The starting design is an 84-residue, three-helix minibinder modelled against a DUF177 domain-containing protein from Kiritimatiella glycovorans.

Target: MIAVLTRIPERGVRVEGEEPPGVLELEEDPIAREESPVRWELELQLVSRELVVRGSVSAGVRLRCARCGDFFSTTLQDSSFLRGYPVDEGIAEVDITPDLREALLLNLEAYSLCRPECRGICPQCGKNLNEGPCGCRPEEGPGPWDELDNLNL

Starting binder: NRIERKIRIARRQARQFKEYVKHMPKYPNPHTFPFEILRPYFMLERFKRIIDFDDEKMKKIIEKMEKLLELIERRFREWLRRRQ

Computed backbone of the complex, before any changes:
């Protein structure tokens, strides 16, 4: 999305469109896949010496479920996109694309589930428990994480 | 300003990283953990992309996240060896 400043009326303008494939830069991401184009609906307005951009941006993605590891389709969306760009002398265009990508990628959760009731994968046999139970016994003994509660971030 | 916005965003990402670690199950699942551990690594990479400026606080957060992930992976490998 390139905003050409000379094409923005004094009252502002509403624009909509989509980006070419690959804008999210997810080609090597093991958790997320781009599935449909990044789409945006934006209002552009010049106020004093600033381009104000507001609106919504969305993209269809496939995510790897945190419990079972299967990919599922979902939508990344930012309905509250708002950015200001200084537009001093000599600036003819503003590239908004990097901020659209940033806004969408902030909605990639580290812990996404294909459904709230996902039962996951049996740790013993590897069966997807959403497809039915198995008879495996629970893990016993000490776990690996006992000391992690003491870490501060 | 742009830097202040990025710092706010980065702090939100760090909180999500902390919540991921807090919600780790008592026992990792050997079938899913090799791809589950990639989640916080890619959170860290997105955090580094947001922080495209020099900031000492953000650098220290990055170092803490890196050290925690290395510890998690080491503990997983040690636990897995003991199971066998």
């Amino acid at each position: 999305m390139i905003a050409v400043l000379t094409r923005i009326p004094e009252r502002g303008v509403r624009v909509e469109g989509e980006e070419p494939p690959g804008v999210l830069e997810l080609e090597e991401d093991p958790i997320a896949r781009e599935e449909s184009p990044v789409r945006w609906e934006l209002e552009l307005q010049l106020v004093s010496r600033e381009l104000v951009v507001r609106g919504s941006v969305s993209a269809g993605v496939r995510l790897r479920c945190a419990r079972c590891g299967d990919f599922f389709s979902t939508t990344l969306q930012d309905s509250s996109f708002l950015r200001g760009y200084p537009v001093d002398e000599g600036i003819a265009e503003v590239d908004i694309t990097p901020d659209l990508r940033e806004a969408l990628l902030l909605n990639l959760e580290a812990y996404s589930l294909c459904r709230p009731e996902c039962r996951g994968i049996c740790p013993q046999c590897g069966k997807n428990l959403n497809e039915g139970p198995c008879g495996c016994r629970p893990e016993e003994g000490p776990g690996p994480w006992d000391e992690l509660d003491n870490l501060n971030l | 300003n742009r830097i202040e916005r990025k710092i706010r965003i980065a702090r939100r990402q760090a909180r999500q990283f902390k919540e991921y670690v807090k919600h780790m199950p008592k026992y990792p699942n050997p079938h899913t953990f090799p791809f589950e551990i990639l989640r916080p690594y890619f959170m860290l990479e997105r955090f580094k992309r947001i922080i495209d400026f020099d900031d000492e606080k953000m650098k220290k957060i990055i170092e803490k996240m890196e050290k925690l992930l290395e510890l998690i992976e080491r503990r997983f490998r040690e636990w897995l060896r003991r199971r066998q």

Helix 1 runs from target E102 and L106 to L153. The following loop lies against target I121 and P123, helix 2 covers target D29 to I31, and helix 3 meets target W145 and L148. All structures and changes in binding here are computed; none is measured. Each step mutates the baseline, the best binder so far. Residues are the binder's unless marked as the target's.

## Step 1

K18 contacts target L153, N29 hydrogen-bonds to target I121's backbone, and R49 grazes target E25. What do K18F, N29D and R49E do?

The variant is predicted to bind worse and is dropped. It cannot be placed reliably, so contacts offer no explanation.

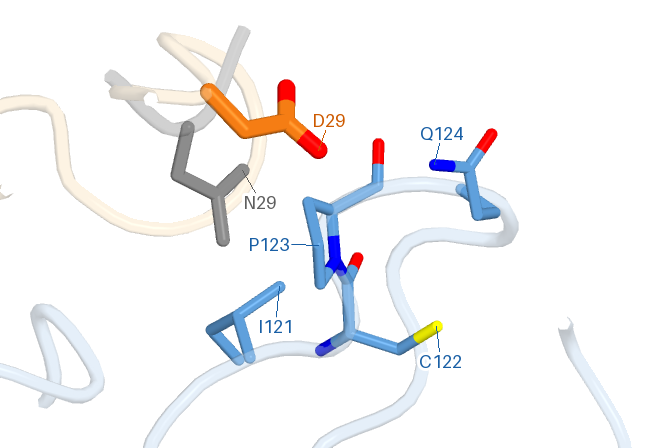
N29D overlaid on the earlier pose near target I121 to Q124, with the old side chain gray, the new orange and target residues blue. Throughout, dashed lines are the polar contacts of just the one model drawn; some don't hold up in repeat predictions, and the text doesn't count them.

## Step 2

N29 bonds to target I121, and R39 to the backbones of target R64 and A110; K64 meets target L153, and R82 brushes target P142. How do N29R, R39I, K64L and R82H fare?

They score far below the baseline, with no dependable pose. Isoleucine cannot make arginine's side-chain hydrogen bonds, but the cause is unresolved.

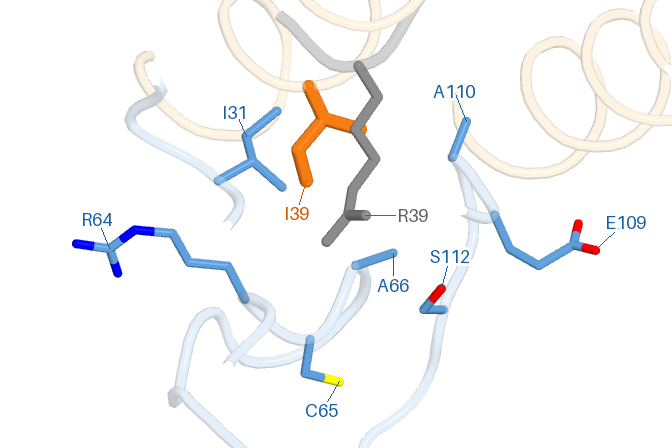
R39I beside target I31, R64, A66 and A110.

## Step 3

I9 rests on target L106, and P28 on target P144 and W145. What follows from I9M and P28A?

Predicted binding worsens. The pose shifts, with M9 still on target L106 and A28 only skimming target P123. Losing proline's rigidity may loosen the loop.

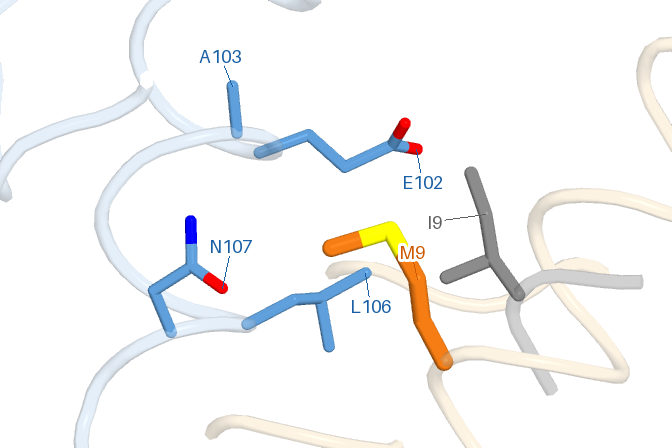
I9M near target E102 and L106.

## Step 4

R5 pairs with target D99 and E102 but lies near positive target R83. Q16 has no steady partner, and P25's backbone bonds to target W145. What about R5W, Q16N and P25V?

This design is predicted to bind better and becomes the baseline. In a shifted pose, W5 lies against target R83 and L106, N16 hydrogen-bonds to target E109 and the A110 and Y111 backbones, and V25 meets target W145 and L148. Reduced repulsion, new bonds and nonpolar packing could all contribute.

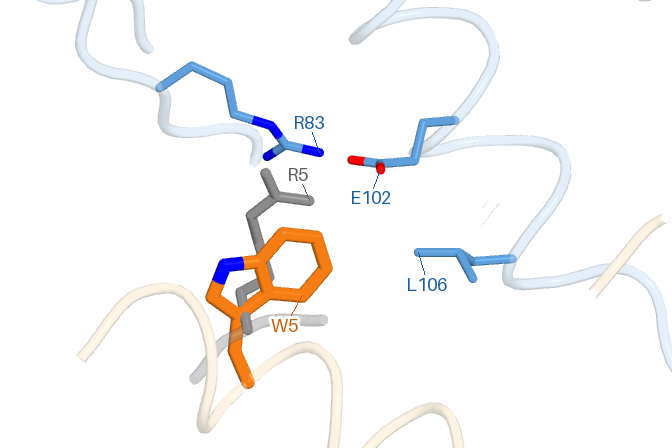
R5W near target R83, E102 and L106, with the old binder overlaid on the new pose.

## Step 5

E36 grazes target R64 and A66, while R75 leans on target W145. Where do E36D and R75F land?

They score above the baseline and are kept. D36 has no lasting contact, F75 meets target P142, and V21 gains target L148. An uncharged ring may suit this largely nonpolar stretch.

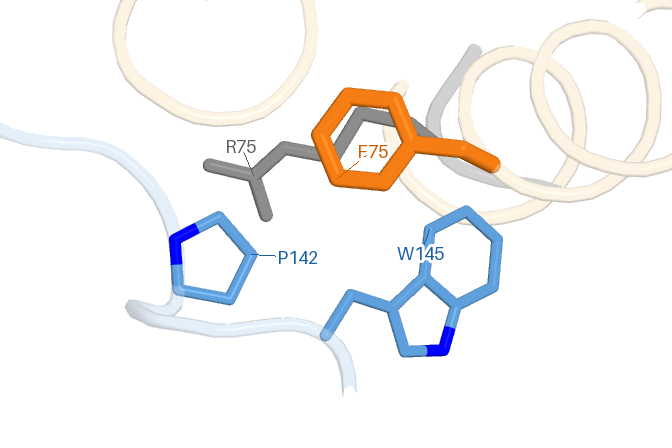
R75F with target P142 and W145.

## Step 6

A14 and K64 touch target L153, K64 also bonds to target N152, E19 meets target Y111, and F75 meets target P142. What do A14Q, E19A, K64R and F75E do?

The result is predicted to bind far worse. Q14 and R64 disengage, and A19 only brushes target A110. E75 reaches target W145 and L148 but sits near target E147, suggesting repulsion on top of lost packing.

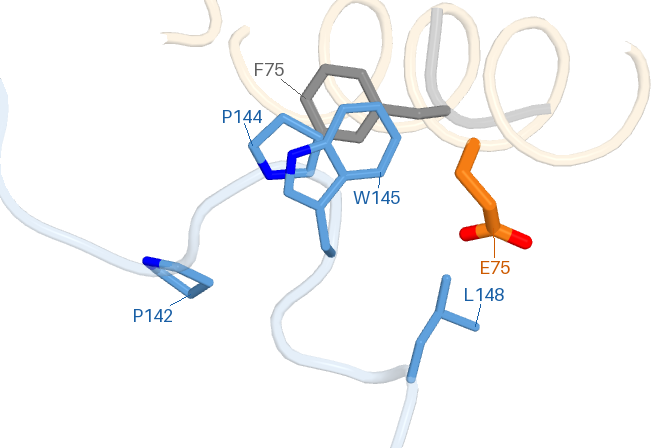
F75E among target P142, P144, W145 and L148.

## Step 7

Y20 sits against target A66 and Y111, and P28 against target G141. How do Y20F and P28Y compare?

They fall far below the baseline. F20 keeps both partners and Y28 reaches target W145, so contacts do not explain the drop. As in step 3, the loop may need its proline.

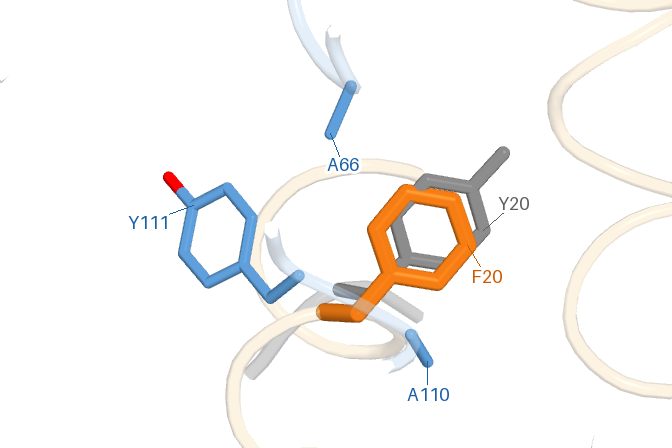
Y20F beside target A66, A110 and Y111.

## Step 8

Y20 contacts target A66 and Y111, F42 target P30, and M43 target A110. What if Y20F comes with F42V and M43F?

Predicted binding improves, and all three carry forward. F20 holds its partners, V42 adds target I31, and F43 adds target E109. Moving the ring along helix 2 may improve the fit. Y20F is tolerated here, casting suspicion on P28Y in step 7.

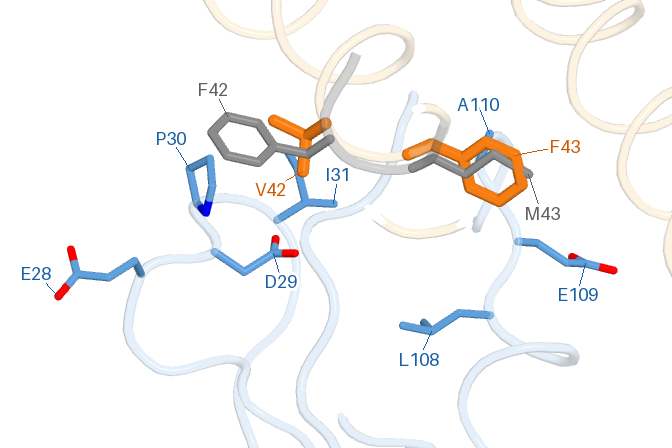
M43F and F42V near target P30, I31, E109 and A110.

## Step 9

N29 bonds to target I121 and touches target P123; F35 lies on target R64. What comes of N29H and F35W?

The pair scores below the baseline. H29 keeps the bond and W35 adds target G69, but H31 loses target P123. The larger side chains may displace the loop.

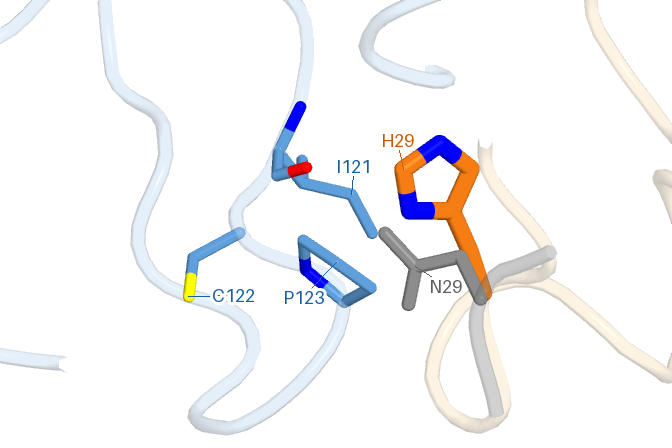
N29H with target I121, C122 and P123.

## Step 10

Q13 bonds to target L106's backbone, F17 meets target A110, F20 meets target A66 and Y111, and R46 pairs with target D29. How do Q13F, F17W, F20I and R46Y fare?

Binding is predicted to be far worse. The pose shifts: F13 disengages, W17 meets target L153, and I20 meets target A110. Y46 hydrogen-bonds to target D29, perhaps a poor substitute for a salt bridge.

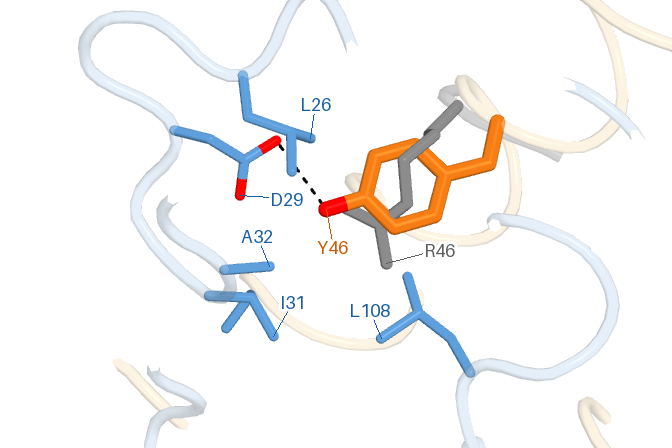
R46Y near target L26, D29 and L108.

## Step 11

R15 skims target L153, F35 contacts target R64, and L71 contacts target E147. What changes with R15A, F35I and L71E?

The variant scores about level with the baseline, which stays. A15 has no steady partner, I35 retains target R64, and E71 meets target W145 and L148. These positions seem tolerant, though effects could cancel.

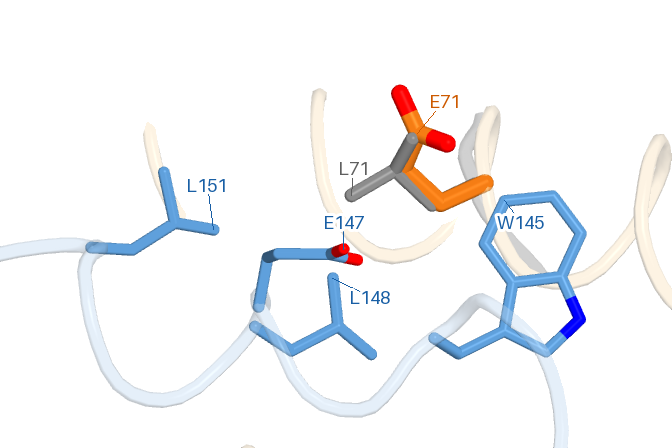
L71E among target W145, E147, L148 and L151.

## Step 12

R2 grazes target G84, and I50 touches target L105 and L106. K18 bonds to the target backbone at L148 and L151, as R39 does at R64, C65 and A110. What do R2Y, K18R, R39Q and I50L bring?

They score above the baseline and are adopted. Y2 lies on target R83 and hydrogen-bonds to target E102, which L50 also reaches. R18 keeps the bond to target L151. Q39 gives up arginine's bonds and settles against target P30 and I31. The added contacts apparently outweigh the losses.

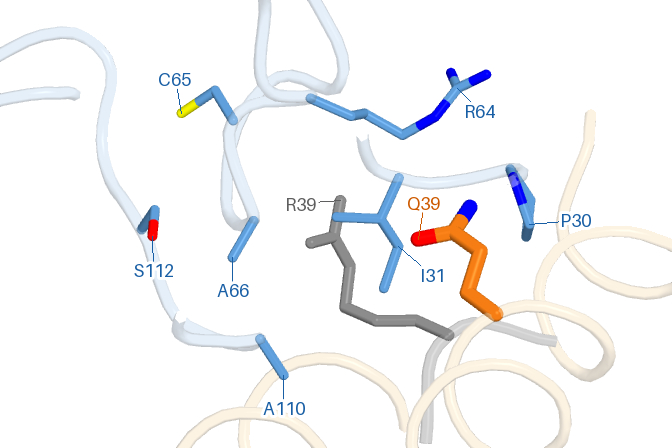
R39Q near target P30, I31, R64 and A110.

## Step 13

A14 brushes target L153, N16 bonds to target E109 through Y111, R46 pairs with target D29, and K64 bonds to target N152. What about A14M, N16M, R46F and K64N?

This variant is predicted to bind far worse, and its placement is uncertain. Methionine and phenylalanine cannot reproduce the polar links at 16 and 46, a plausible cause.

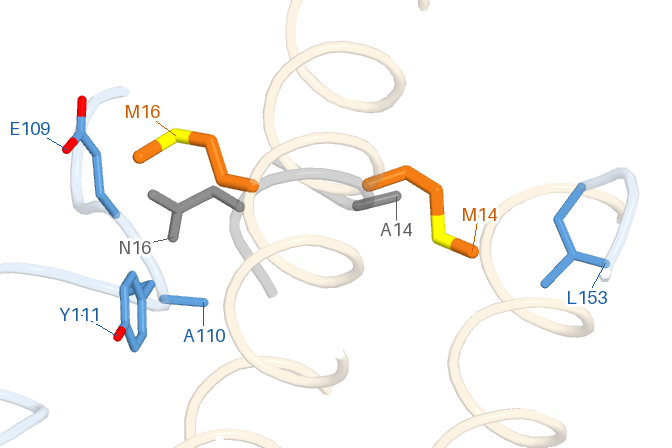
N16M and A14M with target E109, A110, Y111 and L153.

## Step 14

K6 pairs with target E102, A14 grazes target L153, and L71 rests on target L148. Where do K6R, A14E and L71P land?

They score below the baseline. R6 preserves the salt bridge, E14 has no stable contact, and P71 meets target L151. Proline may distort helix 3.

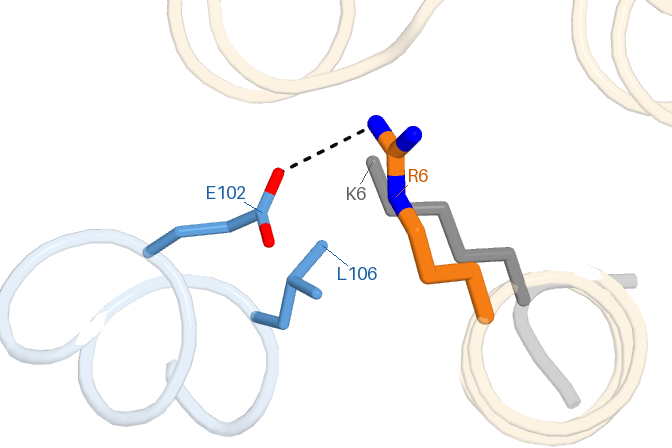
K6R beside target E102 and L106.

## Step 15

R12 hydrogen-bonds to target N107, F17 skims target A110, and L68 touches target L151. What follows from R12V, F17Y and L68F?

Predicted binding is worse. V12 loses contact, Y17 leans on target A110, and F68 moves to target L153. The missing bond may matter, as may H23 losing its bond to target A66.

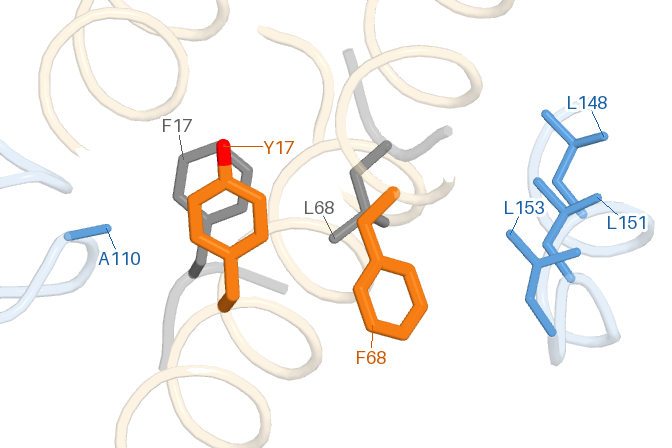
L68F and F17Y near target A110, L151 and L153.

## Step 16

A14 brushes target L153, F20 nestles among target I31, A66, A110 and Y111, and V21 meets target L148. How do A14I, F20M and V21L compare?

They score far below the baseline. I14 and L21 lack steady partners, and M20 keeps only target A110 and Y111. A flexible chain probably fills this site less well than a ring.

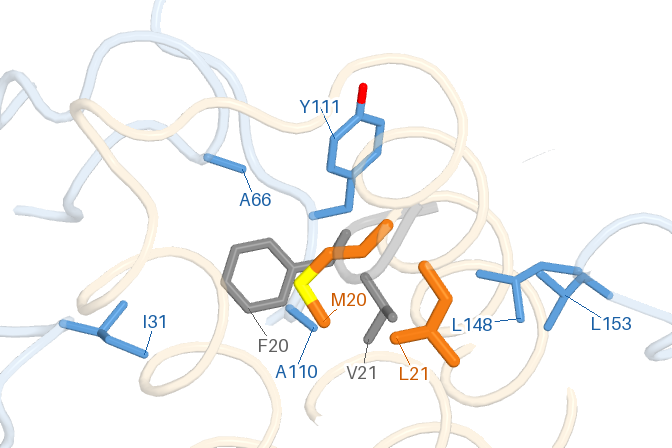
F20M and V21L with target I31, A66, A110, Y111 and L148.

## What the predictions favor

The best design comes from step 12, includes the mutations of steps 4, 5 and 8, and is predicted to bind far better than the start.

Final binder: NYIEWKIRIARRQARNFREFVKHMVKYPNPHTFPFDILQPYVFLERFKRLIDFDDEKMKKIIEKMEKLLELIERFFREWLRRRQ

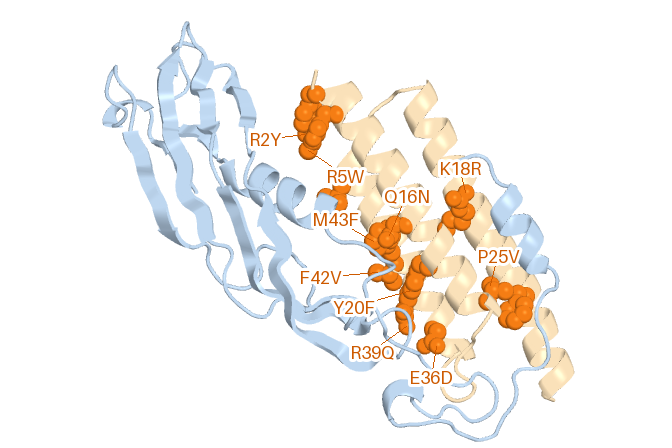
The final complex, with the target pale blue, the binder pale orange and changed side chains as orange spheres.

Because mutations came in groups, individual preferences are inferences. The predictions favor nonpolar cover in three places: W5, I9 and L50 on target L106; aromatic F20 and F43 around target I31 and A110, with compact V42 on target P30; and V21, V25, L68 and F75 along target W145, L148 and L151.

They also favor matched polar partners: Y2 and K6 for target E102, the amides Q13 and N16 for the target backbone between L106 and Y111, positive R46 for target D29, and the donors R12 and K64 for target N107 and N152.

They disfavor combinations that replace P28 or N29, enlarge A14, remove the ring at 20, put bulky uncharged side chains at 13, 16 or 46, place an acid at 75 near target E147, or introduce proline into helix 3.